The starting design is an antibody Fv, a heavy and a light variable domain, set against a eukaryotic UBX domain-containing protein.

Target sequence: MAGQRRTFTAVVVRPDGPAEVQFSKDSDREAHVRHVMEYLAPADECQAIVLKAPGHRLTAYLPSYDSGDLKRFAPNRLMTQMYGRPVLGNAVIFDEKPEDATDVDDGEQDYHKDFTLADLSNVLDAAARR

Starting design: VH: EVQLQESGPGLVKPSETLSLTCTVSGDSIDVYDLNWIRQPPGRALEWMGYIDFEGTTNYSLSLRSRITISRDTSKNQYSLRLSSVTAADTAMYYCALGTVHNYAMQYWGQGTTVTVSS VL: DIVLTQSPSSLSASVGDRVTITCRASESLDHNEKDFLHWFQQKPGKAPKLLIYLASKLKSGVPSRFSGSGSGTDFTLTISSLQPEDFATYYCQQTKDFPFTFGQGTKLEIK

Computed backbone of the complex, before any changes:
Amino acid sequence: MAGQRRTFTAVVVRPDGPAEVQFSKDSDREAHVRHVMEYLAPADECQAIVLKAPGHRLTAYLPSYDSGDLKRFAPNRLMTQMYGRPVLGNAVIFDEKPEDATDVDDGEQDYHKDFTLADLSNVLDAAARR
Amino acid sequence: EVQLQESGPGLVKPSETLSLTCTVSGDSIDVYDLNWIRQPPGRALEWMGYIDFEGTTNYSLSLRSRITISRDTSKNQYSLRLSSVTAADTAMYYCALGTVHNYAMQYWGQGTTVTVSS
Amino acid sequence: DIVLTQSPSSLSASVGDRVTITCRASESLDHNEKDFLHWFQQKPGKAPKLLIYLASKLKSGVPSRFSGSGSGTDFTLTISSLQPEDFATYYCQQTKDFPFTFGQGTKLEIK
């Protein structure tokens, strides 16, 4: 039986702009992190932050700055604006399910809701209105 | 490896301006935030102020009227000026680099002692 | 200004003891589910050394007998088995809001 595609959309935010990327709903945690790390190059390790936005629970992965050599990362002004503290390098933003959006029993990564460039634009517009 | 070194006069007369330099080697300062911290003899650490990689400053309230922190990226250097000093400003002075995201101060200079005395 | 109060101000302990030091903030140090509280060790005549950042994260190269815990306003530094080289003064620091502030310090002496 031909498999139904099981992916969700996330947004990578680079210092030069955001883009949509696809992630597997079927990855285990290690495969998921490995895929995230591909977008965070040249980072050796990552960290997660929470971005609070109405109607969303956003988690962003970004480089860990613990190993030093920070000149390899460019300032990320969009992520700094969204988080309210300085961010360097790339970030990958996930929309982890709305507070009550577990209507379907699926695999470990099924709790991710699509997060698109349109969603990002709406979040940024809401933040600008304060 | 990132290294910091404080330098400047060890003795300053009351009412004059204390002036120190922090020189950074092993990396460019254009991606770091720099803190000045002082410690009077036998006393606790006191955060004095901060300058971020974009040049924005923040100062402790008690020093705000007398302190200026600046940087010169072409020399990979930071400067501290504290005006109108008194004996209460006698301390060990440190510069420390914080990580941009959380401001945790992971690189410290060895410190320089400044004595305020006539 | 956020005031950090450490307890105790000083203590003596024996090699092998478990030691705990507390830091209480006058307001929450949380920003988006991280606590901006850091721990430093300072030996006489030397610059402070970062041990723990963001309340619980161990700085690379720091022995695993050091750990940090707590959240919000109440934080703890623990040394699980005290070693002779742990004789020092310990400071907490917050970087949640400007101005950044240090606790008053806790002097740890080895019996």

Residues are numbered sequentially along each chain, not by an antibody scheme. Light CDR-L1 lies along the target strand carrying Gln47 to Val50, while heavy CDR-H3 and light CDR-L3 gather around target Arg85. Heavy CDR-H1 sits by target Leu70 and Lys71. All structures and outcomes here are computed predictions, judged at the interface, and none is measured.

Each variant is built on the baseline, the best design so far, and compared with it.

What does light E33Q do? Glu33, in CDR-L1, rests against target Val50 and forms a salt bridge with target Arg57.

Result: The variant scores below the baseline, and its placement on the target is uncertain. Glutamine keeps the shape but lacks the charge, so losing the salt bridge is the likely cause.

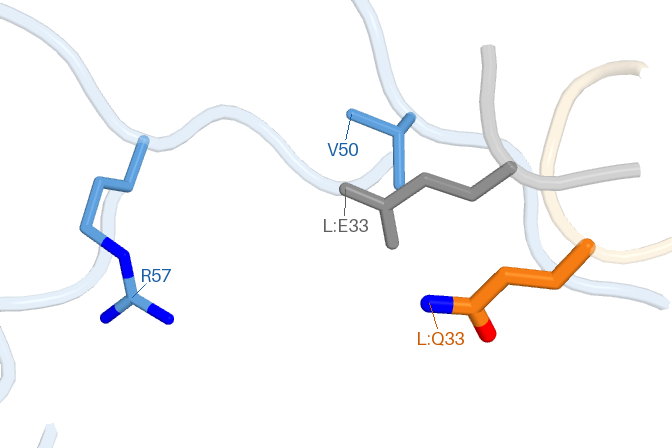
Light E33Q near target Val50 and Arg57, with the old side chain gray, the new one orange and target residues blue. Only one of the repeated predictions is pictured each time, with dashes for its possible hydrogen bonds; the description keeps to bonds found in a majority of the models.

How do heavy Y32I and light T95D fare together? Heavy Tyr32, in CDR-H1, leans on target Leu70. Light Thr95, in CDR-L3, hydrogen-bonds to target Arg85 through its backbone.

Result: The pair scores below the baseline, with no dependable binding arrangement. Isoleucine may fit Leu70 less well, or aspartate may disturb the loop beside Arg85; the two effects cannot be separated.

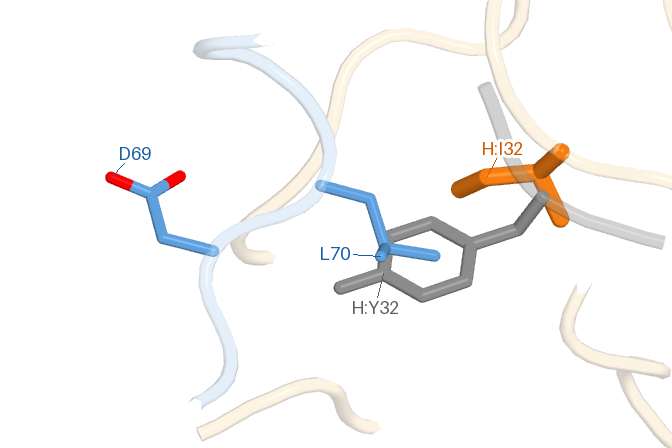
Heavy Y32I with target Asp69 and Leu70.

What happens with light H31V? His31, in CDR-L1, lies against target Tyr83 and Arg85 and hydrogen-bonds to the Tyr83 backbone.

Result: This one falls below the baseline and cannot be placed reliably. Valine has neither a flat ring nor a polar group, so it probably replaces neither role.

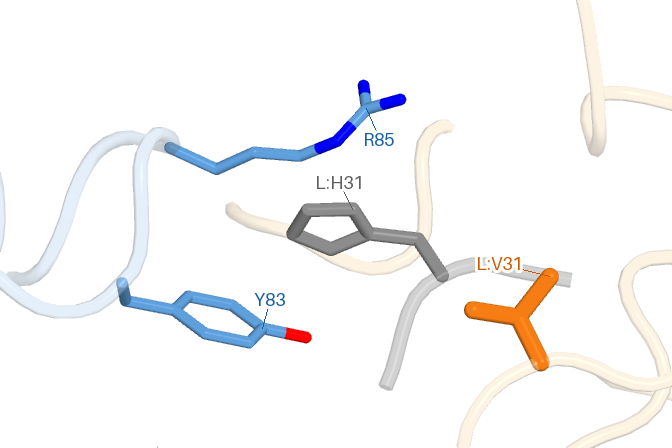
Light H31V with target Tyr83 and Arg85.

What comes of light F36M? The ring of Phe36, in CDR-L1, sits against target Arg85.

Result: The variant scores about level with the baseline and is not kept. Met36 only grazes Arg85. Light His31 loses its hold on target Tyr83 and heavy Tyr103 leaves target Pro86, while heavy His101 gains contact with target Leu62. That gain may offset the losses.

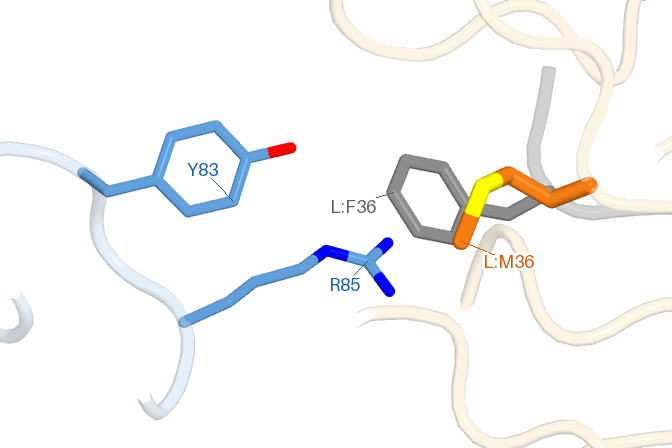
Light F36M with target Tyr83 and Arg85.

What if heavy V100T is combined with light K96R? Heavy Val100, in CDR-H3, touches target Pro86 and Leu88. The backbone of light Lys96, in CDR-L3, hydrogen-bonds to target Arg85.

Result: Together they score below the baseline, leaving the complex poorly defined. Threonine brings a hydroxyl to a nonpolar patch, and arginine puts a bulkier positive group near Arg85. Either could be responsible.

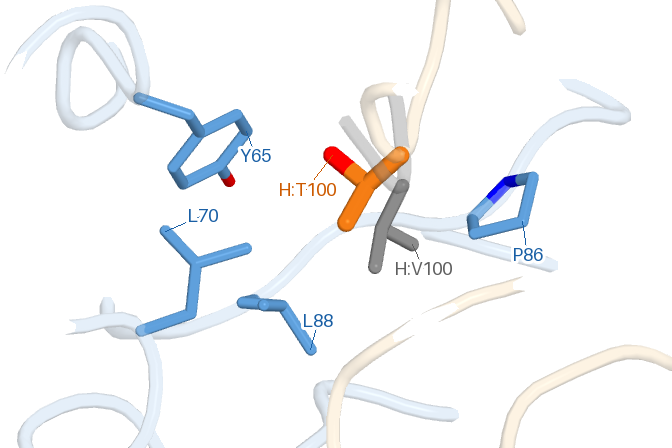
Heavy V100T with target Tyr65, Leu70, Pro86 and Leu88.

How does heavy D27L change things? Asp27, in CDR-H1, contacts target Lys71 but also lies near the like charge of target Asp69.

Result: The score drops below the baseline, and no trustworthy pose emerges. Leucine removes any repulsion from Asp69, but attraction to Lys71, or simply a polar residue here, may matter more.

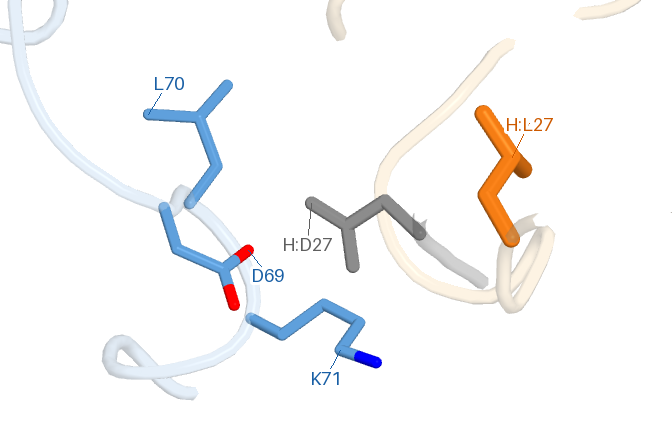
Heavy D27L with target Asp69, Leu70 and Lys71.

What about light F36P? This edit also replaces the CDR-L1 ring that meets target Arg85.

Result: Proline scores below the baseline, with the binder's position unresolved. Since methionine is tolerated, losing the aromatic ring is an unlikely explanation on its own. Proline probably distorts the loop backbone or leaves too large a gap.

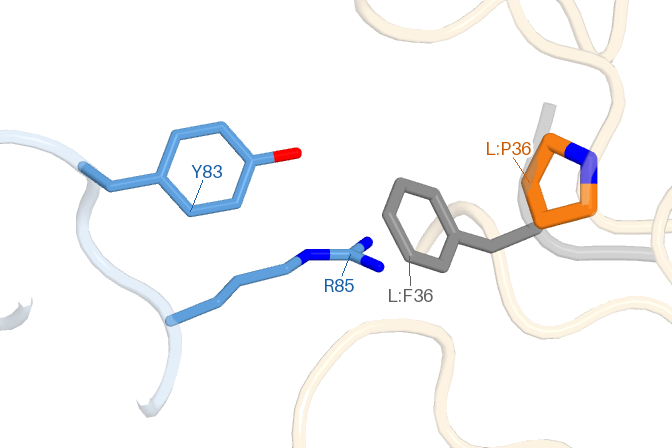
Light F36P with target Tyr83 and Arg85.

What is the effect of light Y53F? Tyr53, a framework residue, touches target Asp66 and hydrogen-bonds to it.

Result: The variant lands below the baseline, without a convincing fit to the target. Only the hydroxyl is removed, which suggests that Asp66 needs a hydrogen-bond donor here.

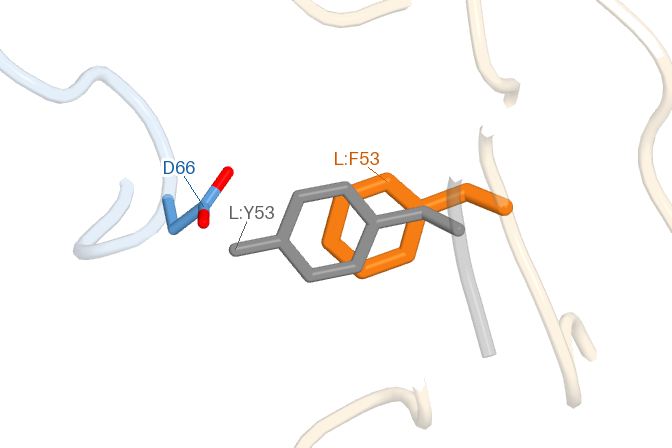
Light Y53F with target Asp66.

How does heavy Y103T fare? Tyr103, in CDR-H3, covers target Arg85 and Pro86.

Result: It scores below the baseline, and the prediction leaves its pose in doubt. The lost packing may go uncompensated in this design, or branched threonine may suit the loop poorly.

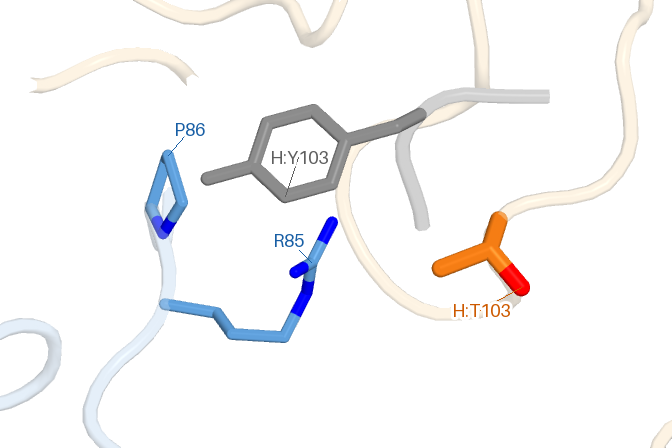
Heavy Y103T with target Arg85 and Pro86.

What does light T95H do on its own? Thr95 meets target Arg85 through a backbone hydrogen bond from CDR-L3.

Result: The edit scores below the baseline and yields no reliable pose. Histidine could offer the same backbone bond, so the contacts do not explain this. Both replacements tried here may alter the loop shape that presents that backbone.

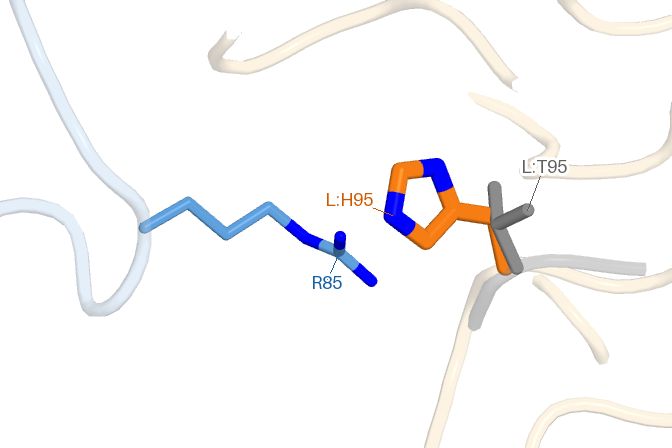
Light T95H with target Arg85.

What follows from light K34R? Lys34, in CDR-L1, hydrogen-bonds to target Gln47 and to the backbone of target Ala48.

Result: Arginine scores above the baseline, and the edit is carried forward. Arg34 bonds to the same partners, so no new contact accounts for the gain. Its longer reach and broad guanidinium group may give those bonds better geometry.

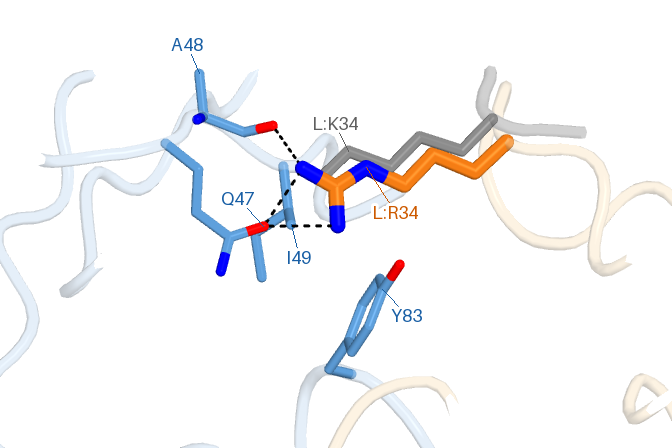
Light K34R with target Gln47, Ala48, Ile49 and Tyr83.

What happens with heavy H101E? His101, in CDR-H3, nestles against target Tyr65 and Tyr83. It hydrogen-bonds to the target Pro86 backbone and, through its own backbone, to target Arg85.

Result: This variant scores above the baseline and replaces it. Glu101 keeps both tyrosine contacts and the backbone bond to Arg85, and trades the Pro86 bond for one to Tyr83. Heavy Phe53 also gains contact with target Leu88, and heavy Val100 with target Tyr65. A carboxylate is a good acceptor for a tyrosine hydroxyl, and its charge plausibly suits the neighborhood of Arg85.

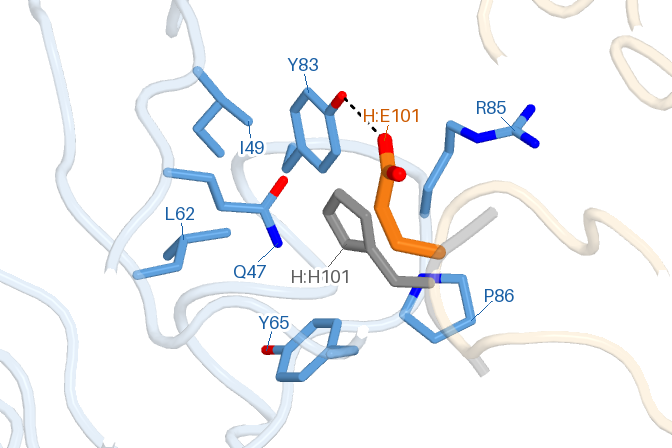
Heavy H101E with target Gln47, Ile49, Leu62, Tyr65, Tyr83, Arg85 and Pro86.

What does heavy Q106R bring? In the current baseline, Gln106 of CDR-H3 hydrogen-bonds to the backbone of target Asp66.

Result: The score is essentially unchanged, so Gln106 stays. Arg106 lies against Asp66 and forms a salt bridge with it, but the backbone bond is gone. One polar interaction seems to substitute for another.

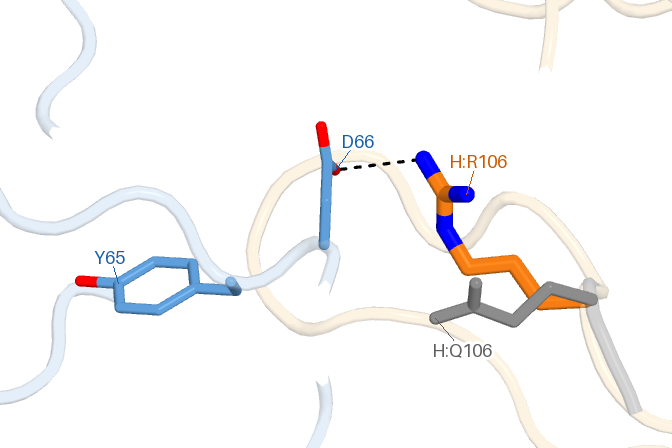
Heavy Q106R with target Tyr65 and Asp66.

What about heavy T99G? Thr99, in CDR-H3, currently rests against target Tyr65.

Result: The variant roughly matches the baseline and is set aside. Gly99 makes no lasting contact with the target, while heavy Glu101 gains a salt bridge to target Arg85. A more flexible loop may allow that pairing, balancing the lost packing.

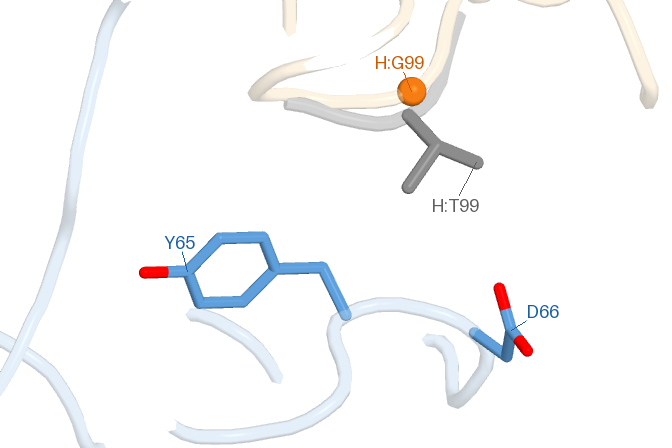
Heavy T99G with target Tyr65 and Asp66.

How do heavy V31N and heavy Y103A fare together? Val31, in CDR-H1, now touches target Leu70 and Lys71. Tyr103, in CDR-H3, lies over target Arg85 and Pro86.

Result: The pair scores above the baseline and is kept. Asn31 contacts target Asp69 and Leu70 and hydrogen-bonds to the Leu70 backbone, while Ala103 has no consistent target contact. Heavy Glu101 gains a salt bridge to Arg85. Heavy Phe53 shifts from target Pro75 to Pro86, heavy Val100 leaves Pro86, and heavy Tyr32 leaves Leu70.

The asparagine amide may suit the accessible target backbone, and alanine may make room for Glu101 to pair with Arg85. Neither edit is tested alone, so neither can take the credit. Y103T also removes the ring, but it uses a different side chain in a design lacking Glu101, so context may matter.

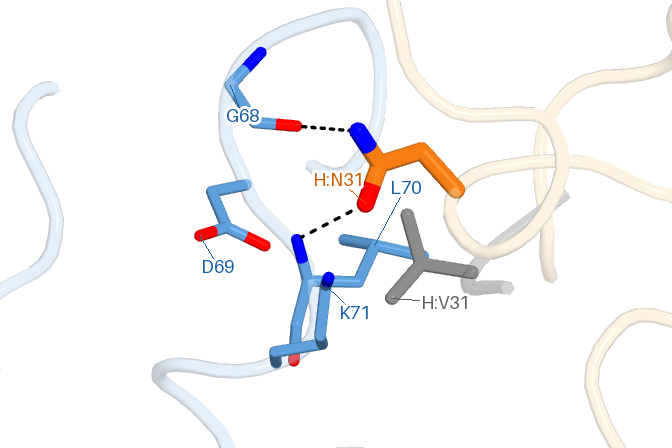
Heavy V31N with target Gly68, Asp69, Leu70 and Lys71, the old binder laid onto the new pose.

The best design overall carries light K34R and heavy V31N, H101E and Y103A. It scores far above the start, and its interface is predicted with confidence.

Final design: VH: EVQLQESGPGLVKPSETLSLTCTVSGDSIDNYDLNWIRQPPGRALEWMGYIDFEGTTNYSLSLRSRITISRDTSKNQYSLRLSSVTAADTAMYYCALGTVENAAMQYWGQGTTVTVSS VL: DIVLTQSPSSLSASVGDRVTITCRASESLDHNERDFLHWFQQKPGKAPKLLIYLASKLKSGVPSRFSGSGSGTDFTLTISSLQPEDFATYYCQQTKDFPFTFGQGTKLEIK

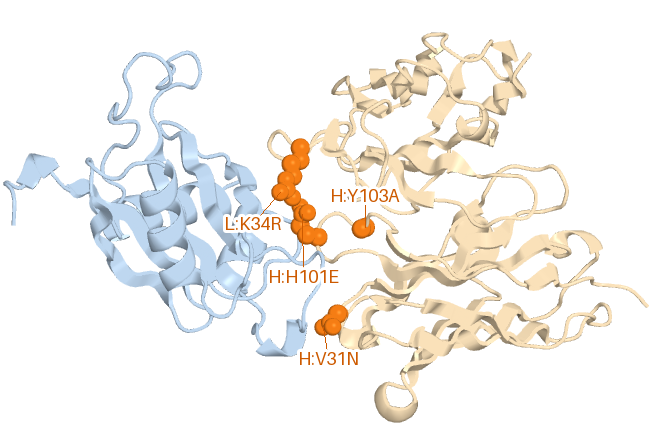
The whole final complex, with the target pale blue, the binder pale orange and side chains that differ from the start as orange spheres.

The predictions favor a binder that surrounds target Tyr83 and Arg85. That means an acid at heavy 101, a hydrogen-bonding ring at light 31, a sizeable nonpolar side chain at light 36, and the backbone bonds of light Thr95 and Lys96. Along the target strands, they favor arginine at light 34 for Gln47 and Ala48, and an acid at light 33 for Arg57, with light Asn32 bonding to the Val50 backbone.

Nonpolar heavy Phe53 covers target Pro86 and Leu88, and heavy Val100 covers Tyr65 and Leu70. Heavy Asp30 pairs with target Lys71. Asparagine at heavy 31 and alanine at heavy 103 are supported only as a pair, while heavy 99 and 106 show some latitude.

The predictions argue against neutralizing light Glu33, removing the hydroxyl of light Tyr53, and placing valine at light 31, proline at light 36, histidine at light 95 or leucine at heavy 27. Threonine at heavy 103 is also disfavored in the starting design. An added salt bridge need not improve predicted binding when it displaces another contact.